# Mutating an antibody Fv against a Lysinibacillus ATPase

Target, a T2SS/T4P/T4SS family ATPase from Lysinibacillus, possibly a single domain (residues unprefixed): MQNFETVVEQKCEQLLLKAYNFGASDILLVPESVHYRIYFRKYDRLLHAGELPHDLAERMISFYKFLAALDISERRKPHLYN

Starting Fv (heavy chain H:, light chain L:, each numbered sequentially): VH: EVKLEESGGGLVQPGGSMKLSCAASGFTSFPLLFDWVRQSPEKGLEWVAEIIKILGIEAIHYAESVKGRFTVSRDDSKSSVYLQMNSLRAEDTGIYYCSGGMGGYWGQGTLVTVSA VL: QVVLTQSPGIMSASPGEKVTITCSASSSVSNVYWFQQKPGTSPKLWIYSTNNLESGVPARFRGSGSGTSYSLTISRMEAEDAATYYCQQISTRPTTFGGGTKLEIK

Co-folded model of the target and the binder:
Amino acid sequence: MQNFETVVEQKCEQLLLKAYNFGASDILLVPESVHYRIYFRKYDRLLHAGELPHDLAERMISFYKFLAALDISERRKPHLYN
Amino acid sequence: EVKLEESGGGLVQPGGSMKLSCAASGFTSFPLLFDWVRQSPEKGLEWVAEIIKILGIEAIHYAESVKGRFTVSRDDSKSSVYLQMNSLRAEDTGIYYCSGGMGGYWGQGTLVTVSA
Amino acid sequence: QVVLTQSPGIMSASPGEKVTITCSASSSVSNVYWFQQKPGTSPKLWIYSTNNLESGVPARFRGSGSGTSYSLTISRMEAEDAATYYCQQISTRPTTFGGGTKLEIK
């Protein structure tokens, strides 16, 4: 992979799909000192879904913010929290 | 090496039409998001249109100055994005760039000149 | 739409000087992106999401700001930094660019 932004778009899509298939209502990207933690929330439960390096997480958050501005965005996708 | 390459620019009279192409190569997967951005000495960089496809859903948006006259499309099987420009005006003159990855990669641009 | 006003439009700096370029938004945005462009070339992403340097960008560059006020700072001007810099917002559609700041070396 020669371009970091192409990886970001694909990882964003993959994470959305994973959360959707899990049945999560929310994706939480929580910053910690050396990485971000990923949680999926379903009802009142949190599943620890992995970690992301800070740079990748910041780029993913930027892309999700761009997606949230789309006029015809799918309303049933999990909500992003950070 | 990833690359975007625009083509199809040239000289056209006001009221005319022109179709630009953007060929993507060197990517492991065809990018989800593309923008058309144009540049002129008078206006600098100006966003023109975007097309994104995510989870099978396409979304397309246009700058108000081109809405109704320009149409963007993508053909994933040809790894290409297109900009159909109709009812061209002198103010549409500029270098047209294909861009992706929220500005992470750009083509070299193709010049469009709209002049009587 | 959100109008981004860059200031100054043109400026000169001597080697080693601190340079600050500003980008003012007509309404609040979440972040801005910065692009560098040299004559005869395409724009290059320089700073993404306000304060993150793109890969290969010298550490003398810094992005900062929030709300309606953003800036790009060069701690010590180098000759290679002479270029035009554009800010962009993608928080609200239509996405918009600032008018650009042409930075020249003295």

All structures and mutation effects here come from computational prediction, not measurement.

## Step 1: H:p.Thr28Arg

What does arginine do at this CDR-H1 position?

Result: Computed binding is about level, so the starting design remains the parent. Neither side chain holds a steady target contact. Elsewhere, L:Tyr33 gains a hydrogen bond to Ser62, while packing on Asn3 and Ile72 is lost.

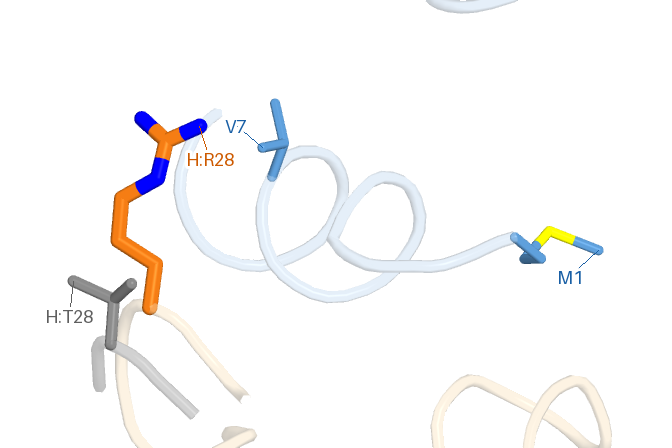
H:p.Thr28Arg with target Met1 and Val7, the old side chain in gray, the new in orange and target residues in blue. Here and below, any dashes link polar atoms that lie close in one sampled model; the text goes by what most predictions agree on, which may be fewer bonds.

## Step 2: H:p.Ile54Arg

How does a positive charge here in CDR-H2 fare?

Result: The variant is far less likely to bind, by the model, and is dropped. H:Ile54 packs against Glu13 and Leu67, whereas the variant cannot be placed reliably. Despite the nearby glutamate, the site probably favors a nonpolar side chain.

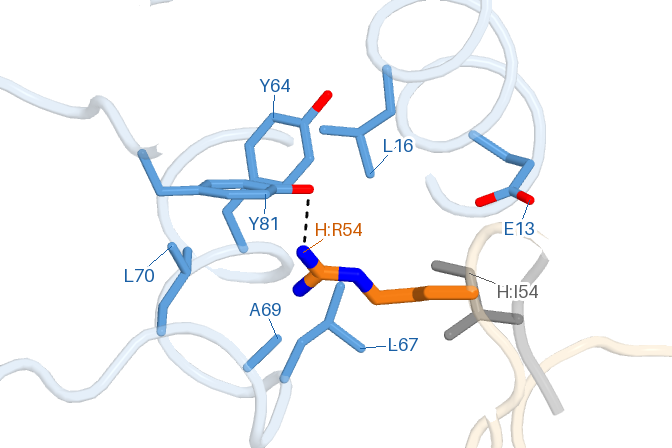
H:p.Ile54Arg with target Glu13, Leu16 and Leu67.

## Step 3: H:p.Gly101Arg + L:p.Tyr33Asn + L:p.Tyr48Gln + L:p.Ser55Phe

What follows from changing CDR-H3, CDR-L1, the light framework and CDR-L2 together?

Result: Computed binding goes down, and the parent stays. L:Tyr48 hydrogen-bonds to Asp55 and lies against Arg59; the other three only graze the target. Losing that ring may matter, but the variant's position is uncertain and no mutation is isolated.

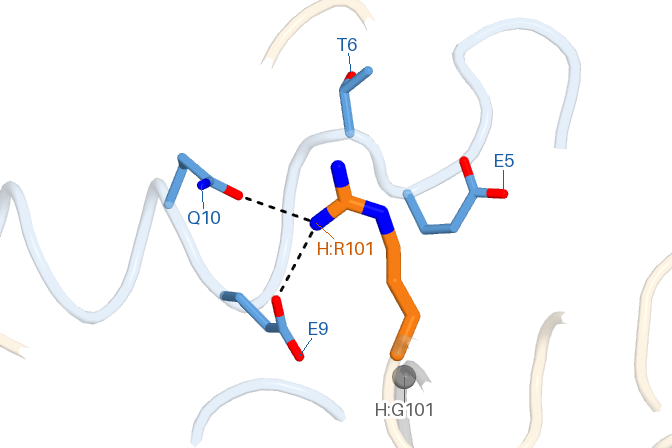
H:p.Gly101Arg with target Glu5, Thr6, Glu9 and Gln10.

## Step 4: H:p.Leu33Ile + H:p.Ile57Asn + H:p.Met102Tyr + L:p.Tyr33Ala

What if all three heavy loops and CDR-L1 change?

Result: The set is computed to be strongly unfavorable and is discarded. H:Leu33 and H:Met102 both cover Phe63 and Phe66, while the other two make little or no contact. Different branching and a rigid ring may fit this aromatic patch poorly, though no dependable structure shows it.

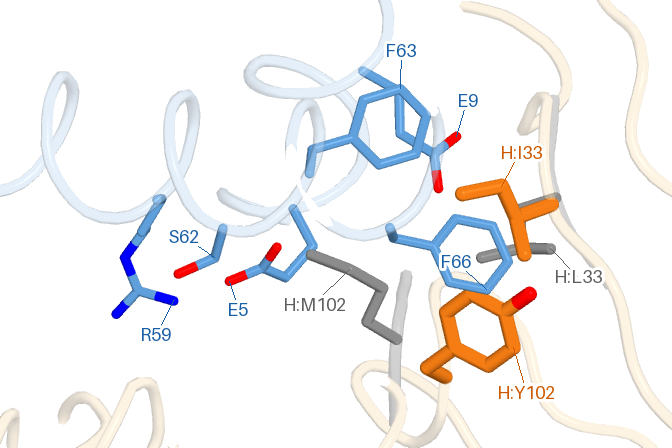
H:p.Met102Tyr + H:p.Leu33Ile, overlaid on the parent's pose, with target Ser62, Phe63 and Phe66.

## Step 5: H:p.Ile57Arg + L:p.Ile90Arg

How do arginines in CDR-H2 and CDR-L3 fare?

Result: This variant is expected to be a stronger binder and becomes the parent. H:Arg57 brushes Ser73 and Glu74, where isoleucine had no steady partner. L:Arg90 keeps the packing on Phe66, perhaps adding a cation–π attraction. Ser62 switches its hydrogen bond from L:Ser49 to L:Tyr33. The mutations' shares cannot be separated.

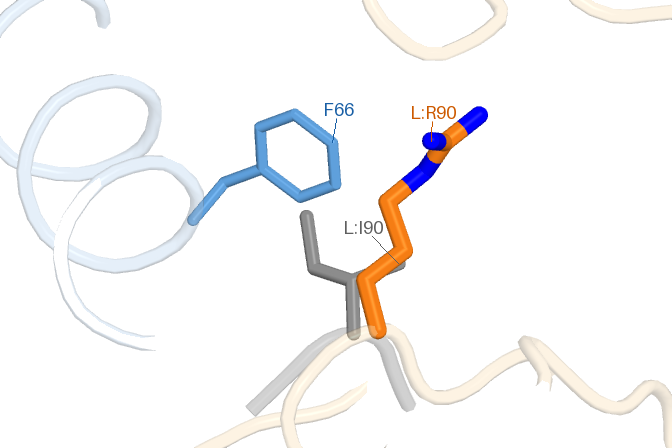
L:p.Ile90Arg with target Phe66.

## Step 6: H:p.Leu32Ser + H:p.Leu55Ser + H:p.Arg57His + L:p.Arg90Trp

What happens when serines replace leucines in CDR-H1 and CDR-H2, and rings replace both new arginines?

Result: Computed binding falls sharply, so the parent is kept. H:Leu32 rests on Glu9, Gln10 and Glu13, and H:Leu55 on Glu13 and Leu17. Serines would cover less of this helix, one possible reason the variant finds no reliable position.

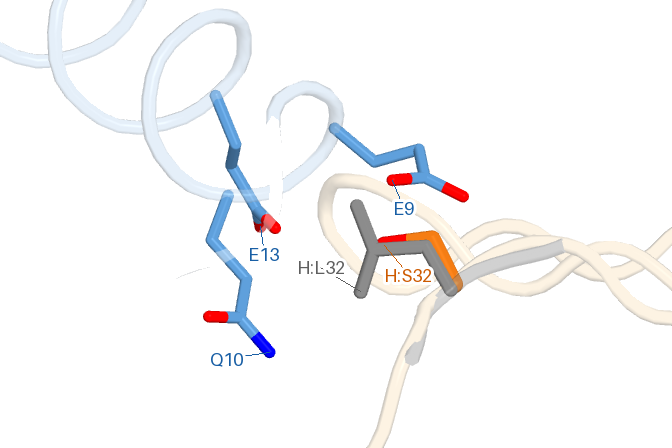
H:p.Leu32Ser with target Glu9, Gln10 and Glu13.

## Step 7: H:p.Thr28Arg + H:p.Ile54Phe + H:p.Gly104Glu + L:p.Glu54Asp

What comes of an aromatic residue in CDR-H2, charges in CDR-H1 and CDR-H3, and a shorter acid in CDR-L2?

Result: The combination is computed to be favorable and is the new parent. H:Phe54 retains Glu13 and Leu67 and also reaches Cys12, Leu16 and Phe63. Fuller packing is a plausible cause, though not isolated. L:Asp54 preserves the salt bridge to Arg59, while H:Arg28 and H:Glu104 only skim the target. Elsewhere, H:Ser29 hydrogen-bonds to Gln10 and H:Arg57 pairs with Glu74.

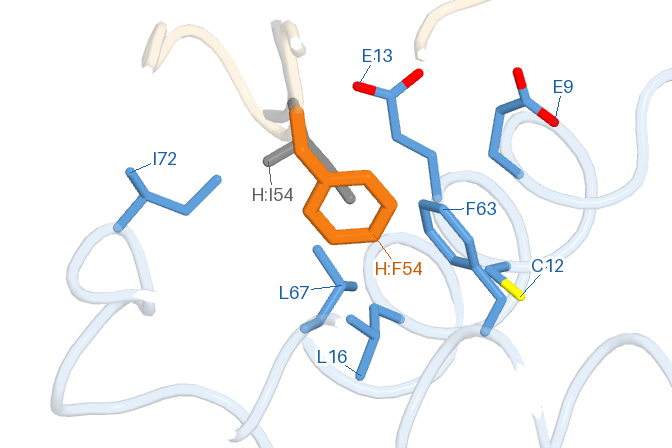
H:p.Ile54Phe with target Cys12, Glu13, Leu16, Phe63 and Leu67.

## Step 8: H:p.Tyr105Ile

What does isoleucine do at the end of CDR-H3?

Result: A weaker binder is expected, and tyrosine stays. Its ring packs on Glu5, whereas isoleucine only grazes Asn3, suggesting that the smaller side chain covers the target's N-terminal loop less well.

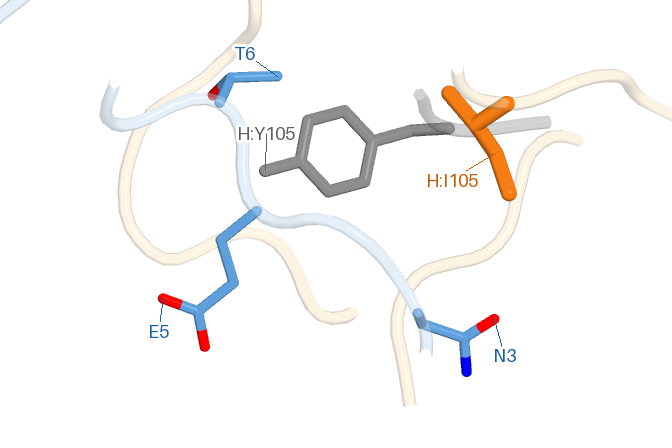
H:p.Tyr105Ile with target Asn3, Glu5 and Thr6.

## Step 9: H:p.Ser29Arg + H:p.Phe54Tyr + H:p.Leu55Pro + L:p.Arg93Lys

How does this set across CDR-H1, CDR-H2 and CDR-L3 compare?

Result: By the model, binding becomes much less likely, and the set is dropped. Proline lacks the backbone NH with which H:Leu55 presumably bonds to Glu13, and tyrosine brings a hydroxyl into mostly nonpolar surroundings. H:Ser29's bond to Gln10 is also at risk. With no trustworthy structure, these remain guesses.

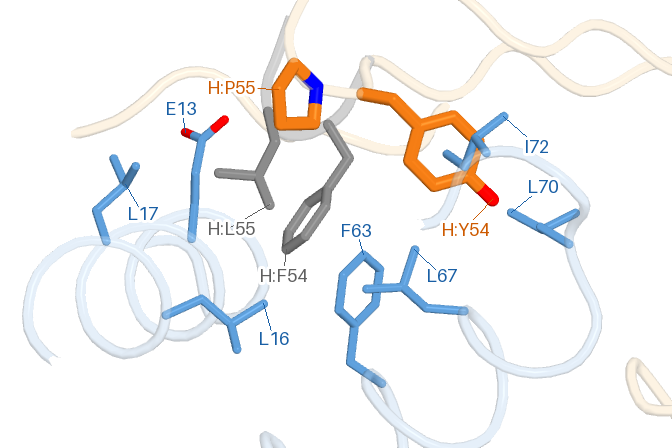
H:p.Phe54Tyr + H:p.Leu55Pro, overlaid on the parent's pose, with target Glu13, Leu16, Leu17 and Leu67.

## Step 10: H:p.Phe54His

What does a different ring do here in CDR-H2?

Result: Computed binding drops steeply, and phenylalanine is retained. The variant has no convincing placement. Histidine is smaller and more polar, so the pocket around Leu16, Phe63 and Leu67 apparently needs nonpolar bulk as well as a ring shape.

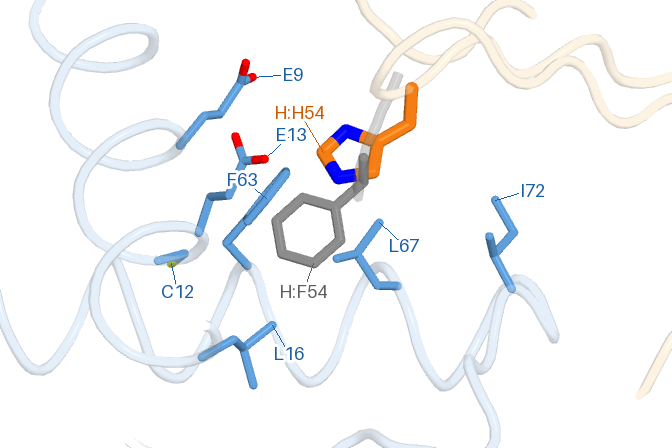
H:p.Phe54His with target Cys12, Leu16, Phe63 and Leu67.

## Step 11: H:p.Phe54Tyr + H:p.Leu55Asp + H:p.Arg57Val + H:p.Gly101Phe

What do three CDR-H2 mutations do alongside a larger CDR-H3 residue?

Result: The variant is expected to be a much weaker binder and is set aside. Its position is unresolved, but H:Asp55 could repel Glu13, H:Tyr54 adds polarity to the pocket, and H:Phe101 could crowd Glu9. Valine also cannot pair with Glu74.

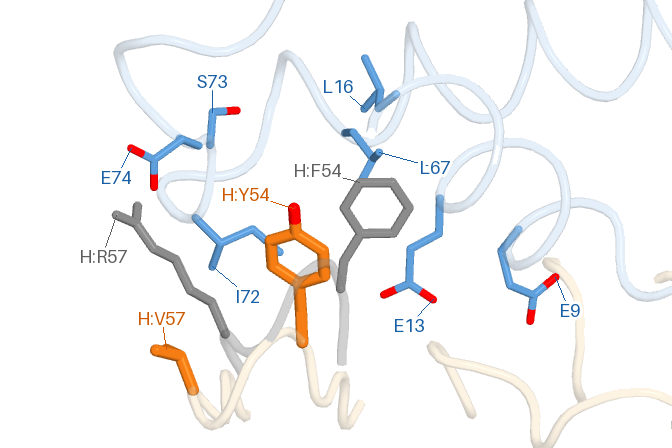
H:p.Phe54Tyr + H:p.Arg57Val, overlaid on the parent's pose, with target Glu13, Leu67, Ile72 and Glu74.

## Step 12: H:p.Glu58Asn + L:p.Arg93Thr

What if CDR-H2 and CDR-L3 each lose a charge?

Result: This pair is computed to be highly unfavorable, leaving the parent in place. H:Glu58 hardly meets Ile72, while L:Arg93 lies along Phe66 and Leu70. Threonine may be too short to do likewise, but neither mutation is tested alone and the variant lacks a reliable structure.

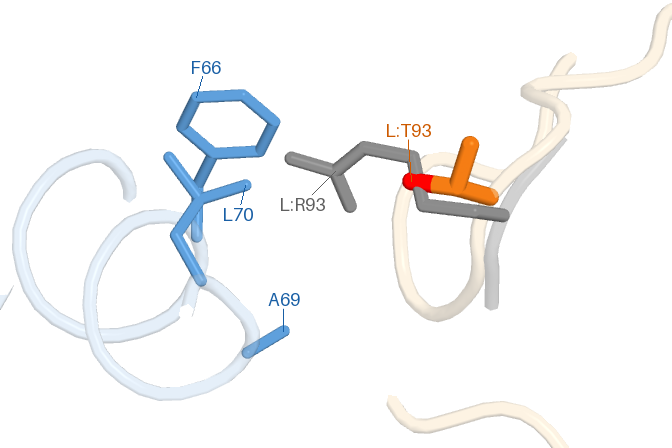
L:p.Arg93Thr, overlaid on the parent's pose, with target Phe66, Ala69 and Leu70.

## Step 13: H:p.Arg57Ile

What does restoring this CDR-H2 isoleucine do?

Result: Computed binding is essentially unchanged, and the parent keeps arginine. Isoleucine still packs on Ile72 but loses the Glu74 salt bridge. That bridge seems dispensable, although new H:Arg28 contacts with Glu5 and Thr6 may compensate.

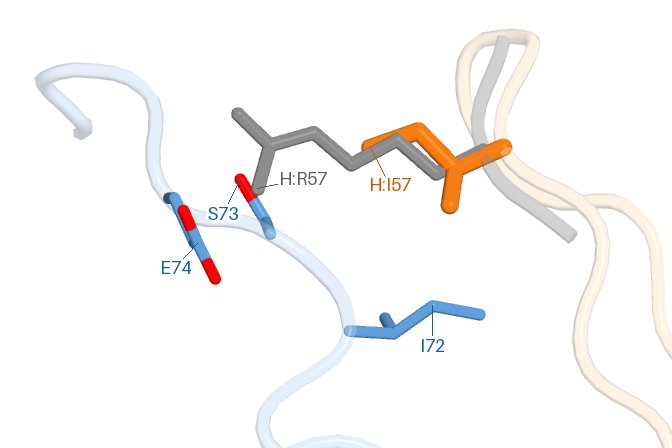
H:p.Arg57Ile with target Ile72, Ser73 and Glu74.

## Step 14: H:p.Phe54Leu + H:p.Arg57Tyr + L:p.Asn52Arg + L:p.Ser55Ala

How do two mutations each in CDR-H2 and CDR-L2 fare?

Result: A far weaker binder is predicted, so none is kept. H:Leu54 meets Glu13 and Leu67 but loses Cys12, Leu16 and Phe63, and H:Tyr57 has no steady partner. H:Leu33 also loses a backbone bond to Glu9. The mutated light residues keep their contacts, which points tentatively to CDR-H2.

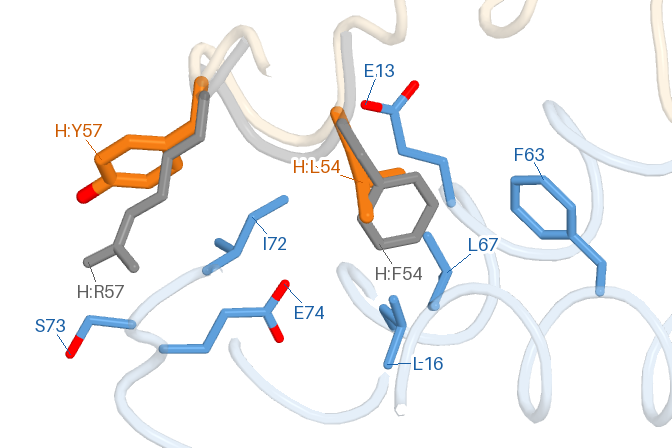
H:p.Phe54Leu + H:p.Arg57Tyr with target Glu13, Leu16, Phe63, Leu67 and Ile72.

## Step 15: H:p.Phe27Asn

What does a small polar residue do here in CDR-H1?

Result: Computed binding goes up, and this variant becomes the parent. Phenylalanine has no steady contact by this stage, and asparagine only brushes Asn3, Phe4 and Glu5. The benefit seems indirect: H:Arg28 gains a salt bridge to Glu5, while H:Ser29 packs on Phe4 and bonds backbone to backbone with Glu5. H:Tyr105 gives up its Glu5 packing.

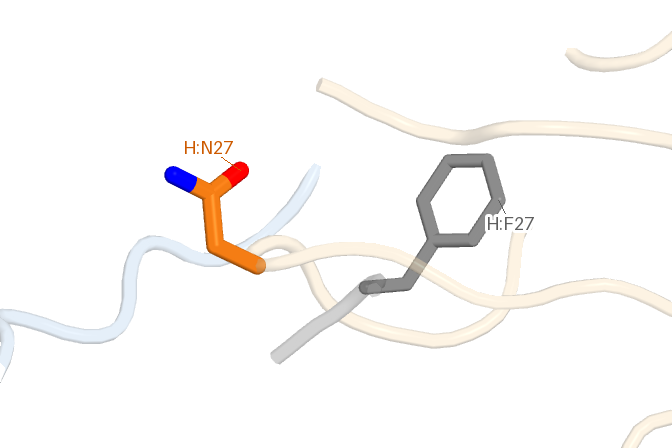
H:p.Phe27Asn, with the earlier binder overlaid on the new pose and no target residue near enough to draw.

## Step 16: H:p.Asn27Thr + H:p.Leu33Phe + L:p.Ser55His + L:p.Arg90Phe

What follows from threonine and three rings across CDR-H1, CDR-L2 and CDR-L3?

Result: The model makes binding far less likely, and the parent stands. H:Phe33 and L:Phe90 keep their predecessors' partners, while H:Thr27 and L:His55 make only glancing contact. However, the interactions H:Arg28 and H:Ser29 gained in step 15 disappear, which may explain part of the decline.

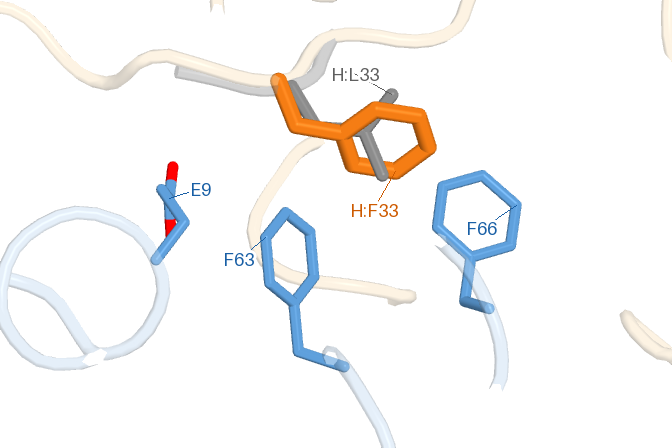
H:p.Leu33Phe with target Glu9, Phe63 and Phe66.

## Step 17: H:p.Leu32Tyr + L:p.Tyr48Thr

What if CDR-H1 gains a tyrosine and the light framework loses one?

Result: Computed binding goes down substantially, and both mutations are dropped. H:Tyr32 keeps leucine's contacts and adds a hydrogen bond to Glu13. L:Thr48 loses the hydrogen bonds to Asp55 and the packing on Glu58 and Arg59, making it the likelier, though unproven, cause.

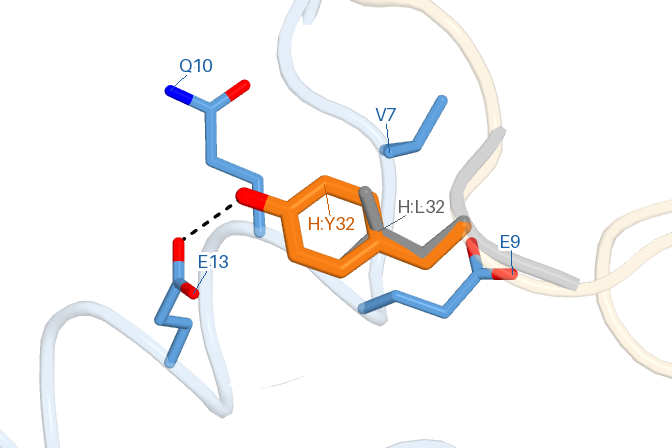
H:p.Leu32Tyr with target Glu9, Gln10 and Glu13.

## The best design and what the target favors

The step 15 design combines the mutations from steps 5, 7 and 15. It has a confidently modelled interface and is expected to be a much stronger binder than the starting Fv.

Final sequence: VH: EVKLEESGGGLVQPGGSMKLSCAASGNRSFPLLFDWVRQSPEKGLEWVAEIIKFLGREAIHYAESVKGRFTVSRDDSKSSVYLQMNSLRAEDTGIYYCSGGMGEYWGQGTLVTVSA VL: QVVLTQSPGIMSASPGEKVTITCSASSSVSNVYWFQQKPGTSPKLWIYSTNNLDSGVPARFRGSGSGTSYSLTISRMEAEDAATYYCQQRSTRPTTFGGGTKLEIK

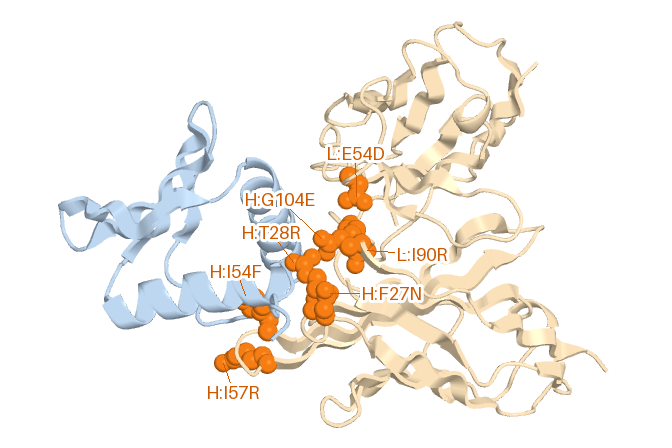
The final complex, with the target pale blue, the binder pale orange and side chains differing from the start as orange spheres.

The predictions favor a nonpolar core. H:Phe54 fills the pocket formed by Cys12, Glu13, Leu16, Phe63 and Leu67, while H:Leu33, H:Ile52 and H:Met102 cover Phe63, Phe66 and Leu70 between them. Long arginines at L:90 and L:93 flank this patch. H:Leu32 and H:Leu55 lie along the target's first helix, with backbone hydrogen bonds to Glu9 and Glu13.

At the edges, they favor L:Tyr48 against Asp55 and Arg59, an acid at L:54 to pair with Arg59, and H:Asn27, which appears to let H:Arg28 and H:Ser29 engage the N-terminal loop. H:57 accepts arginine or isoleucine.

The clearest thing to avoid is a charged or polar residue at H:54. Shortening H:Tyr105 is also unfavorable in the parent tested. Evidence from combined mutations argues, less firmly, against shrinking L:Tyr48 or L:Arg93 and against serine, proline or aspartate at H:55.